# Minibinder substitutions against a probable molybdenum cofactor guanylyltransferase

The target is a probable molybdenum cofactor guanylyltransferase from a Thermoproteota archaeon.

Target sequence: MRRDRVSGVILAGGESKRLNGLYKPLLEVGGRPMILYSLEALRPASDEVLIVVRGREKADSLTGVVGSAARIVVEPDSPPRAPLIGLIEGARSAEGRTVLVAPADTPFVTPRVYEILDAELAGGDADAAVPTWPNGYIEPLVAAYRRREFLRAAEEVVSRGELRISSVLSLLRVKLVPVGALSERPEVTFLNVNTLKDLLLARRMMKDLGGAREVPG

Starting minibinder: MIEEFKGLFDRMDEEGRDLVRDVAELARMSDSAEYIRNFIEETRGMPEYLDSPEQGRLYLGFLAVLYRVVMEEGIFSVEFFDRLLEALR

All structures and binding effects described here are computer predictions, not measurements.

## The target helix from Leu196 to Asp208

The first mutant carries E42Q, and the modelled interaction gets weaker. Glu42, on binder helix 3, hydrogen-bonds to the backbone of target Leu196, whereas with glutamine the binder has no reliable placement. Leu196 lies at the start of a helix, where exposed backbone NH groups generally suit a carboxylate better than a neutral amide, which may explain the loss. The starting design remains the running best.

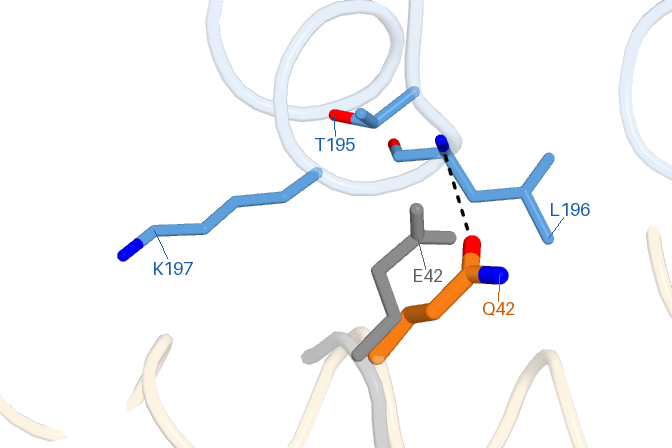
E42Q beside target Thr195, Leu196 and Lys197, with the old side chain gray, the new one orange and target residues blue. Dashes in these pictures mark polar contacts in a single prediction; the text follows the consensus of the predictions, so the two can differ.

With E15D, on binder helix 2, the modelled interaction is essentially unchanged. Glu15 forms a salt bridge with target Arg204 but also lies near the like charge of target Asp208. The shorter aspartate keeps the bridge and avoids that neighbor, to no evident benefit, so Glu15 stays.

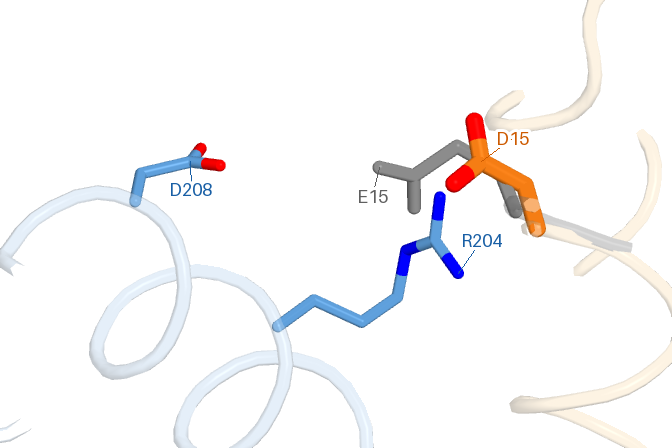
E15D with target Arg204 and Asp208.

F39L, on binder helix 3, strengthens the modelled interaction. Both phenylalanine and leucine rest against target Leu196, but the surroundings shift: binder Asp22 now lies against target Arg203 and binder Tyr49 against target Lys197, while binder Leu26 loses touch with target Leu200. The smaller, still hydrophobic side chain may let the helices settle together more comfortably. This mutant becomes the running best.

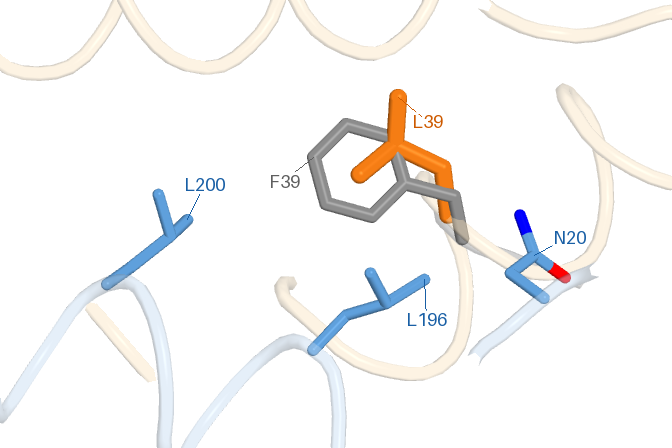
F39L with target Asn20, Leu196 and Leu200.

Combining T43L and G45W, also on helix 3, makes the modelled interaction weaker. Binder Leu43 covers target Leu196 and Leu200, as threonine already does, and Trp45 finds no lasting partner where glycine grazed target Lys197. Binder Glu48 gains a salt bridge to Lys197, but binder Met46 comes away from Leu200. The extra bulk may disturb existing packing, though either substitution could be responsible. Neither is kept.

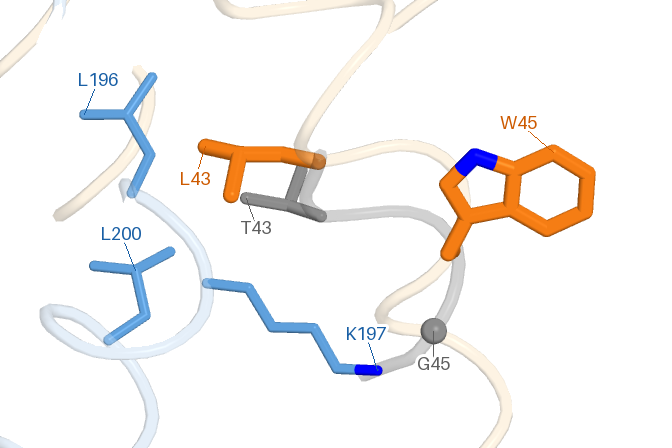
T43L and G45W with target Leu196, Lys197 and Leu200.

## The target's Asn20 loop and the interface rim

The modelled interaction becomes much weaker with Y35K. Tyr35, on binder helix 3, hydrogen-bonds through its backbone to target Asn20 and lies against both Asn20 and Gly21. Lysine keeps the Asn20 contacts and adds a hydrogen bond to that residue's backbone, but no longer covers Gly21. Losing the flat ring against the loop may matter in this design, although so modest a change in contacts hardly accounts for the size of the drop. Tyr35 stays in the running best.

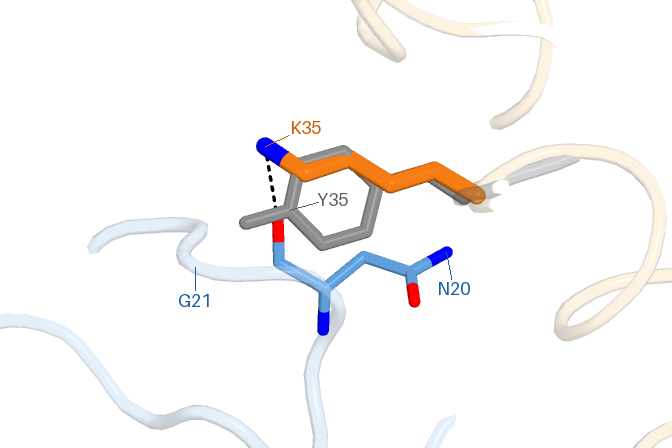
Y35K with target Asn20 and Gly21.

The next mutant pairs Y35H with L39D, and the modelled interaction is again far weaker. No dependable binding position emerges, leaving the contacts of binder Tyr35 with the target loop and binder Leu39 with target Leu196 without clear replacements. Pressing a charged aspartate against leucine is a plausible cost, but the histidine may contribute too. Both are dropped.

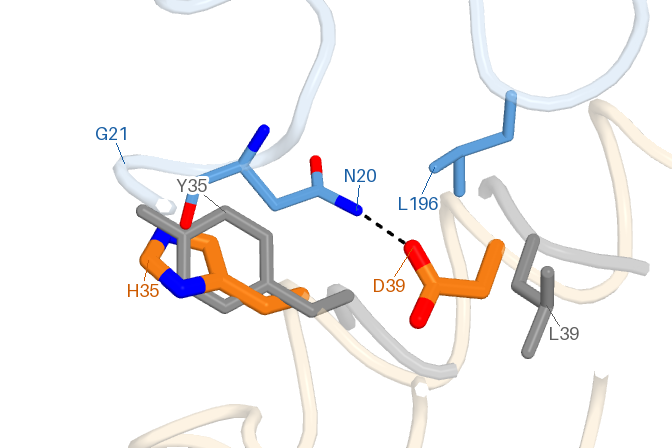
Y35H and L39D with target Asn20, Gly21 and Leu196.

D22E together with E48S weakens the modelled interaction. On binder helix 2, Glu22 reproduces the aspartate's packing against target Leu200 and Arg203 and its salt bridge to Arg203. On helix 3, Ser48 gives up the glutamate's faint contact with target Lys197, while binder Leu26 regains target Leu200. These contacts offer no clear explanation, and the running best stands.

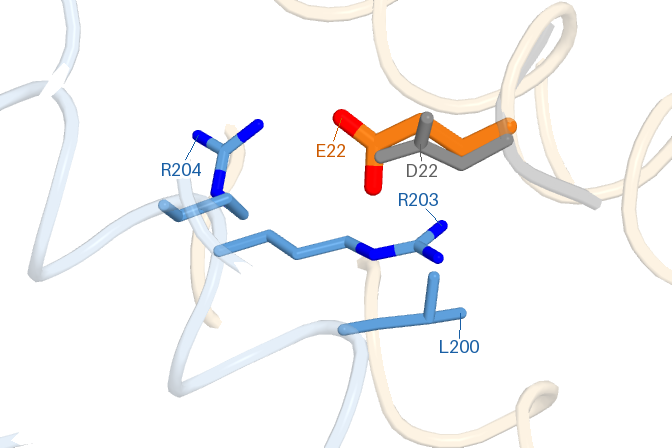
D22E with target Leu200, Arg203 and Arg204.

Y59W, on binder helix 4, leaves the modelled interaction much weaker. Neither aromatic side chain makes a persistent contact with the target, although binder Tyr49 shifts from target Lys197 to Arg204. The larger ring might alter the binder's own packing, but the interface contacts do not explain so large an effect. The substitution is discarded.

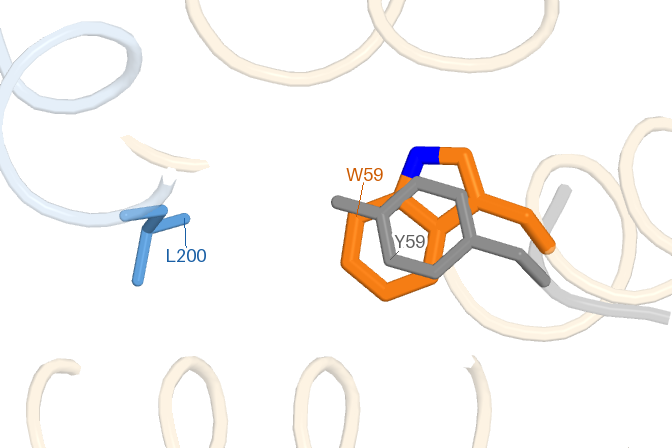
Y59W with target Leu200.

With S30M and R44S, the modelled interaction gets stronger. Ser30, in the binder loop between helices 2 and 3, only brushes target Asn20, whereas methionine reaches both Asn20 and Leu196. Binder position 44 stays clear of the target as either arginine or serine, and the starting design's salt bridge between binder Glu25 and target Arg203 reappears. A long, flexible nonpolar side chain bridging the target's loop and helix is an attractive explanation, but removing a positive charge near a basic surface could also help. Both substitutions enter the running best.

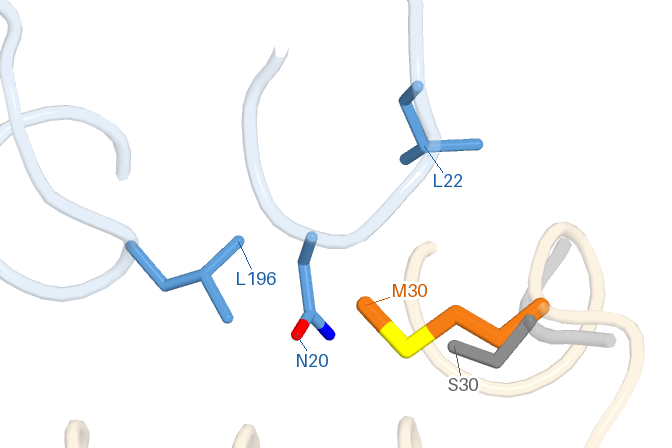
S30M with target Asn20, Leu22 and Leu196.

A mutant with N38A and E48Q, both on binder helix 3, shows a far weaker modelled interaction. Asn38 hydrogen-bonds to target Asn20, which alanine can only graze. Gln48 keeps the glutamate's marginal contact with target Lys197 but lacks its complementary charge. Either the lost hydrogen bond or the lost charge could matter, and neither substitution is carried forward.

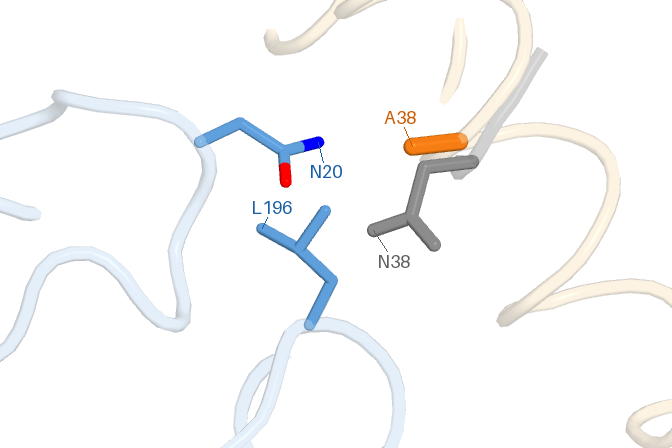
N38A with target Asn20 and Leu196.

## Helices 2 and 3 of the binder against the target's leucines

D22E is next combined with M29I, and the modelled interaction weakens sharply. Binder Glu22 lies against target Leu200 and Arg203 but lacks the aspartate's salt bridge to Arg203, and binder Glu25 loses its bridge to that arginine too. Binder Ile29 contacts target Leu22, as methionine does. The lost charge pairs may contribute, but D22E is never tested alone, so the longer acid cannot be singled out. The running best keeps Asp22 and Met29.

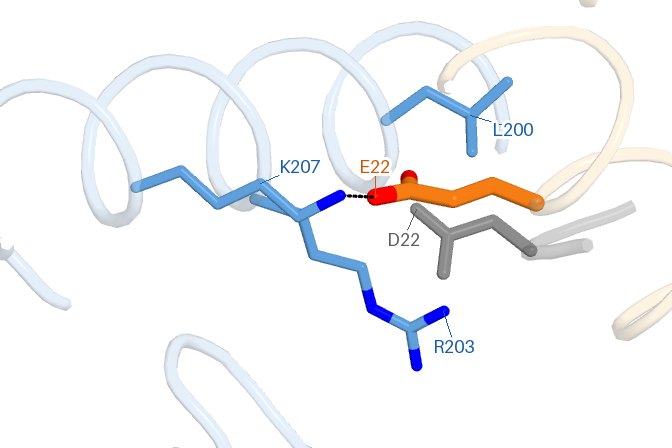
D22E with target Leu200, Arg203 and Lys207.

On its own, L26Q makes the modelled interaction much weaker. Leu26, on binder helix 2, nestles against target Leu199 and Leu200, and the glutamine mutant cannot be placed with confidence. A polar amide is probably a poor partner for these leucines, which offer it no side-chain hydrogen bonds. Leu26 is retained.

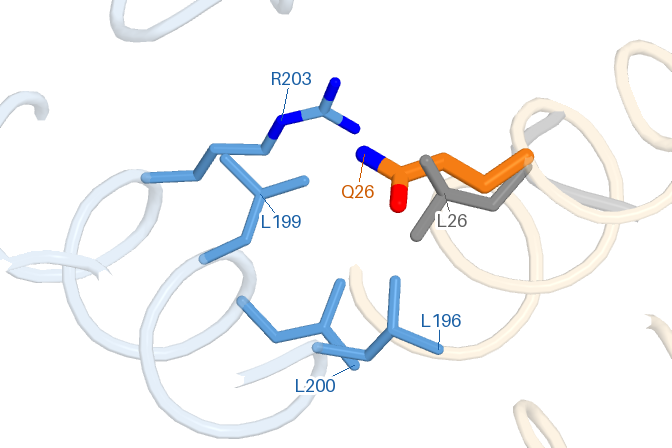
L26Q, superimposed on the earlier design's pose, with target Leu196, Leu199, Leu200 and Arg203.

Pairing L26Y with Y35N also gives a far weaker modelled interaction. The complex has no well-defined arrangement, so neither binder Leu26's packing on target Leu199 and Leu200 nor binder Tyr35's hold on the target loop has a trustworthy counterpart. Tyrosine may be too bulky or too polar for the leucine's place, but its effect cannot be separated from that of Asn35. The pair is set aside.

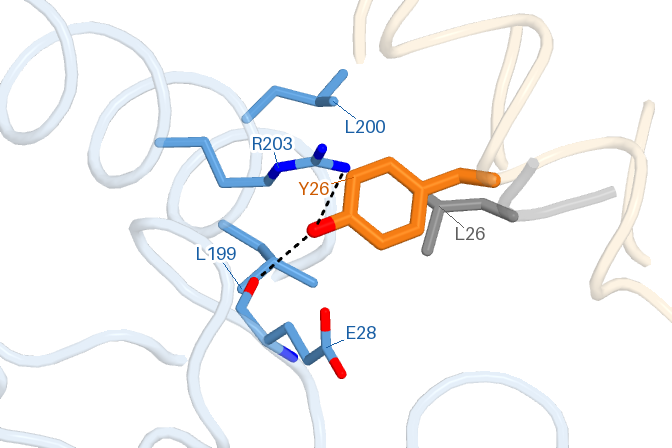
L26Y with target Glu28, Leu199, Leu200 and Arg203.

When E42K and M46A are made together, the modelled interaction weakens greatly. In the running best, binder Glu42 both touches target Leu196 and hydrogen-bonds to its backbone, while binder Met46 spreads across target Lys197, Leu200 and Leu201. The mutant finds no convincing position on the target. Lysine cannot accept that hydrogen bond and alanine removes most of the methionine's surface, so both are plausible causes, and neither is kept.

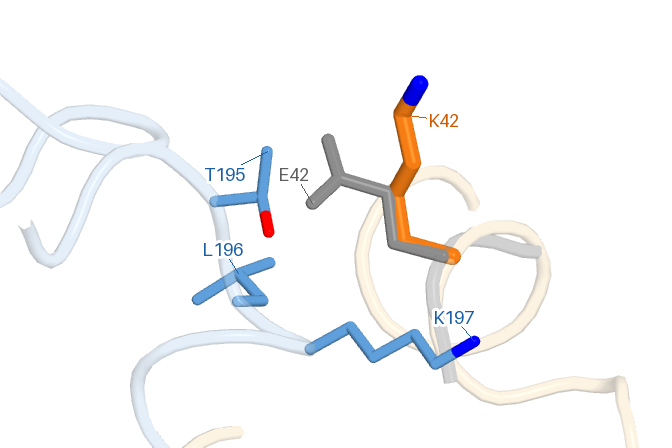
E42K, superimposed on the earlier design's pose, with target Thr195, Leu196 and Lys197.

## The ends of the site and binder helix 3

E15N with Y35K makes the modelled interaction stronger. Binder Asn15 gives up the glutamate's salt bridge to target Arg204, which now pairs with binder Asp22. Binder Lys35 keeps the backbone hydrogen bond and packing with target Asn20, but not the tyrosine's contact with target Gly21. Binder Glu25 loses its bridge to target Arg203, and binder Tyr49 its backbone hydrogen bond to Arg204.

Y35K alone was strongly unfavorable earlier, so its effect appears to depend on context, which now includes E15N, S30M and R44S. The new pairing of Asp22 may help, but the contacts do not settle the cause. This double mutant becomes the running best.

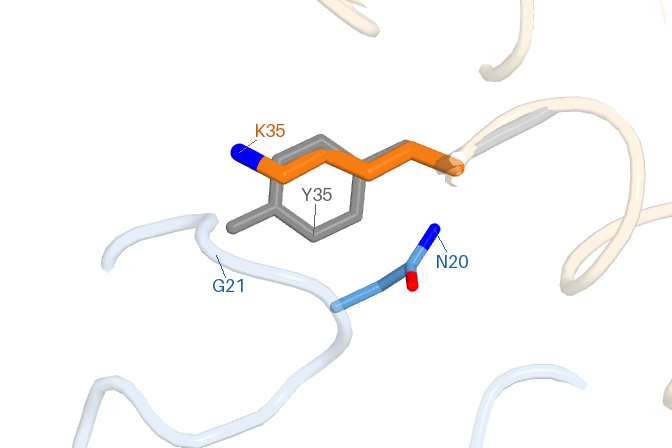
Y35K with target Asn20 and Gly21.

The modelled interaction is far weaker with L26K and Y49L. Binder Leu26 packs against target Leu199 and Leu200, and binder Tyr49 against target Lys197 and Leu201, but the mutant's placement is uncertain. A charge at position 26 probably suits the leucines poorly, in keeping with the glutamine result, and the smaller Leu49 may add to the loss. Neither is adopted.

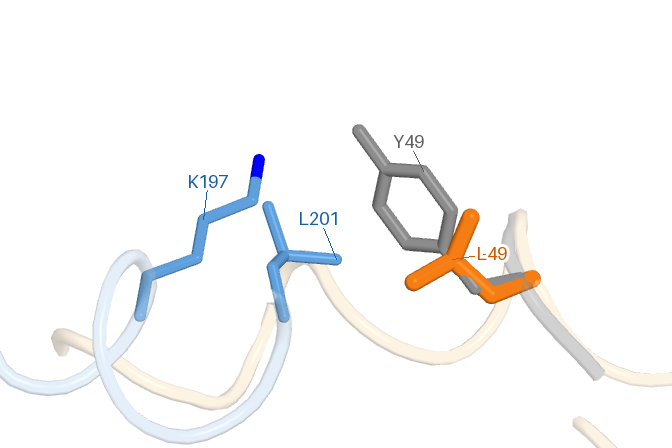
Y49L, superimposed on the earlier design's pose, with target Lys197 and Leu201.

P47G, on binder helix 3, makes no appreciable difference to the modelled interaction. Neither proline nor glycine engages the target, and any added backbone flexibility seems to matter little here. The running best keeps Pro47.

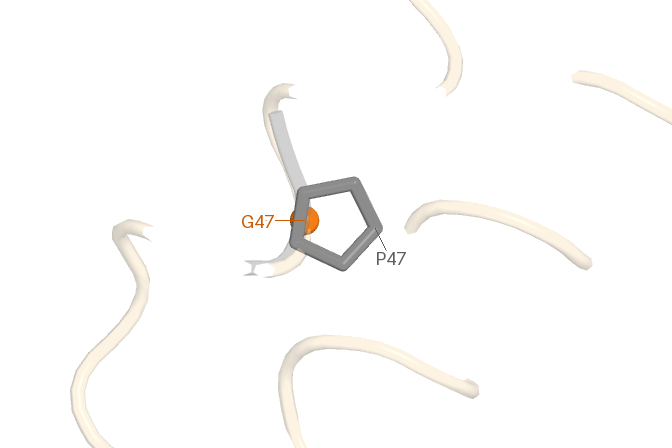
E42's helix at the site of P47G, with no target residue close enough to be drawn.

E42W weakens the modelled interaction by a wide margin. Binder Trp42 still lies against target Leu196 but loses the glutamate's hydrogen bond to its backbone. Binder Met30 moves from target Leu196 to Leu22, and binder Asn38 gains a hydrogen bond to target Asn20. Along with the glutamine and lysine mutants, this suggests that position 42 needs a charged hydrogen-bond acceptor more than additional surface. Glu42 stays.

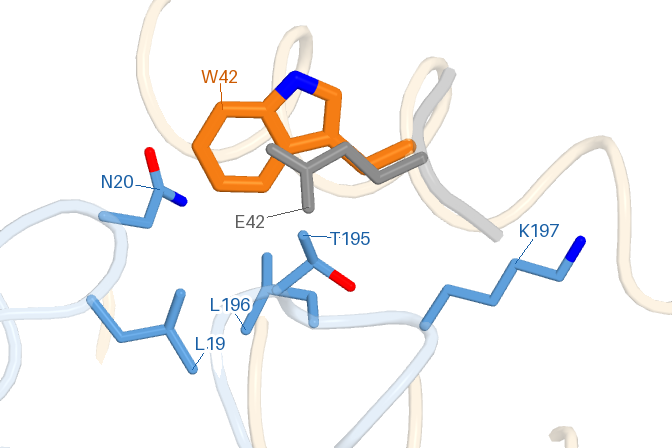
E42W with target Leu19, Asn20, Thr195, Leu196 and Lys197.

## The whole interface

The best design overall carries E15N, S30M, Y35K, F39L and R44S. Its modelled interaction is far stronger than that of the starting design, and its interface is predicted with confidence.

Final minibinder: MIEEFKGLFDRMDENGRDLVRDVAELARMMDSAEKIRNLIEETSGMPEYLDSPEQGRLYLGFLAVLYRVVMEEGIFSVEFFDRLLEALR

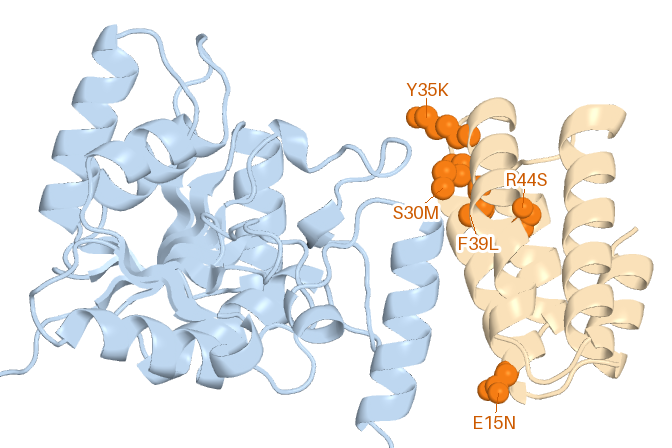
The final complex, with the target pale blue, the binder pale orange and the side chains that differ from the start shown as orange spheres.

The predictions favor a nonpolar surface fitted to target Leu196, Leu199, Leu200 and Leu201, supplied by binder Leu19, Leu26, Leu39, Thr43, Met46 and Tyr49. The clearest evidence is for leucine over glutamine at binder position 26 and leucine over phenylalanine at position 39. At the start of the target helix, they favor binder Glu42 bonded to the backbone of Leu196.

Around that center, the favored design meets target Arg203 and Arg204 with binder Asp22, and target Lys207 with binder Asp18. On the loop side, binder Met29 covers target Leu22, and binder Met30 spans target Asn20 and Leu196. Binder position 35 holds Asn20 through its backbone, and the choice between tyrosine and lysine there appears to depend on the rest of the design.

The predictions argue against polar or charged side chains at binder position 26, against replacing Glu42, and against tryptophan at position 59, even though it makes no steady target contact. With less certainty, because these come from paired substitutions, they also discourage a charge at binder position 39, extra bulk at 43 and 45, a longer acid at 22 and a shortened side chain at 46.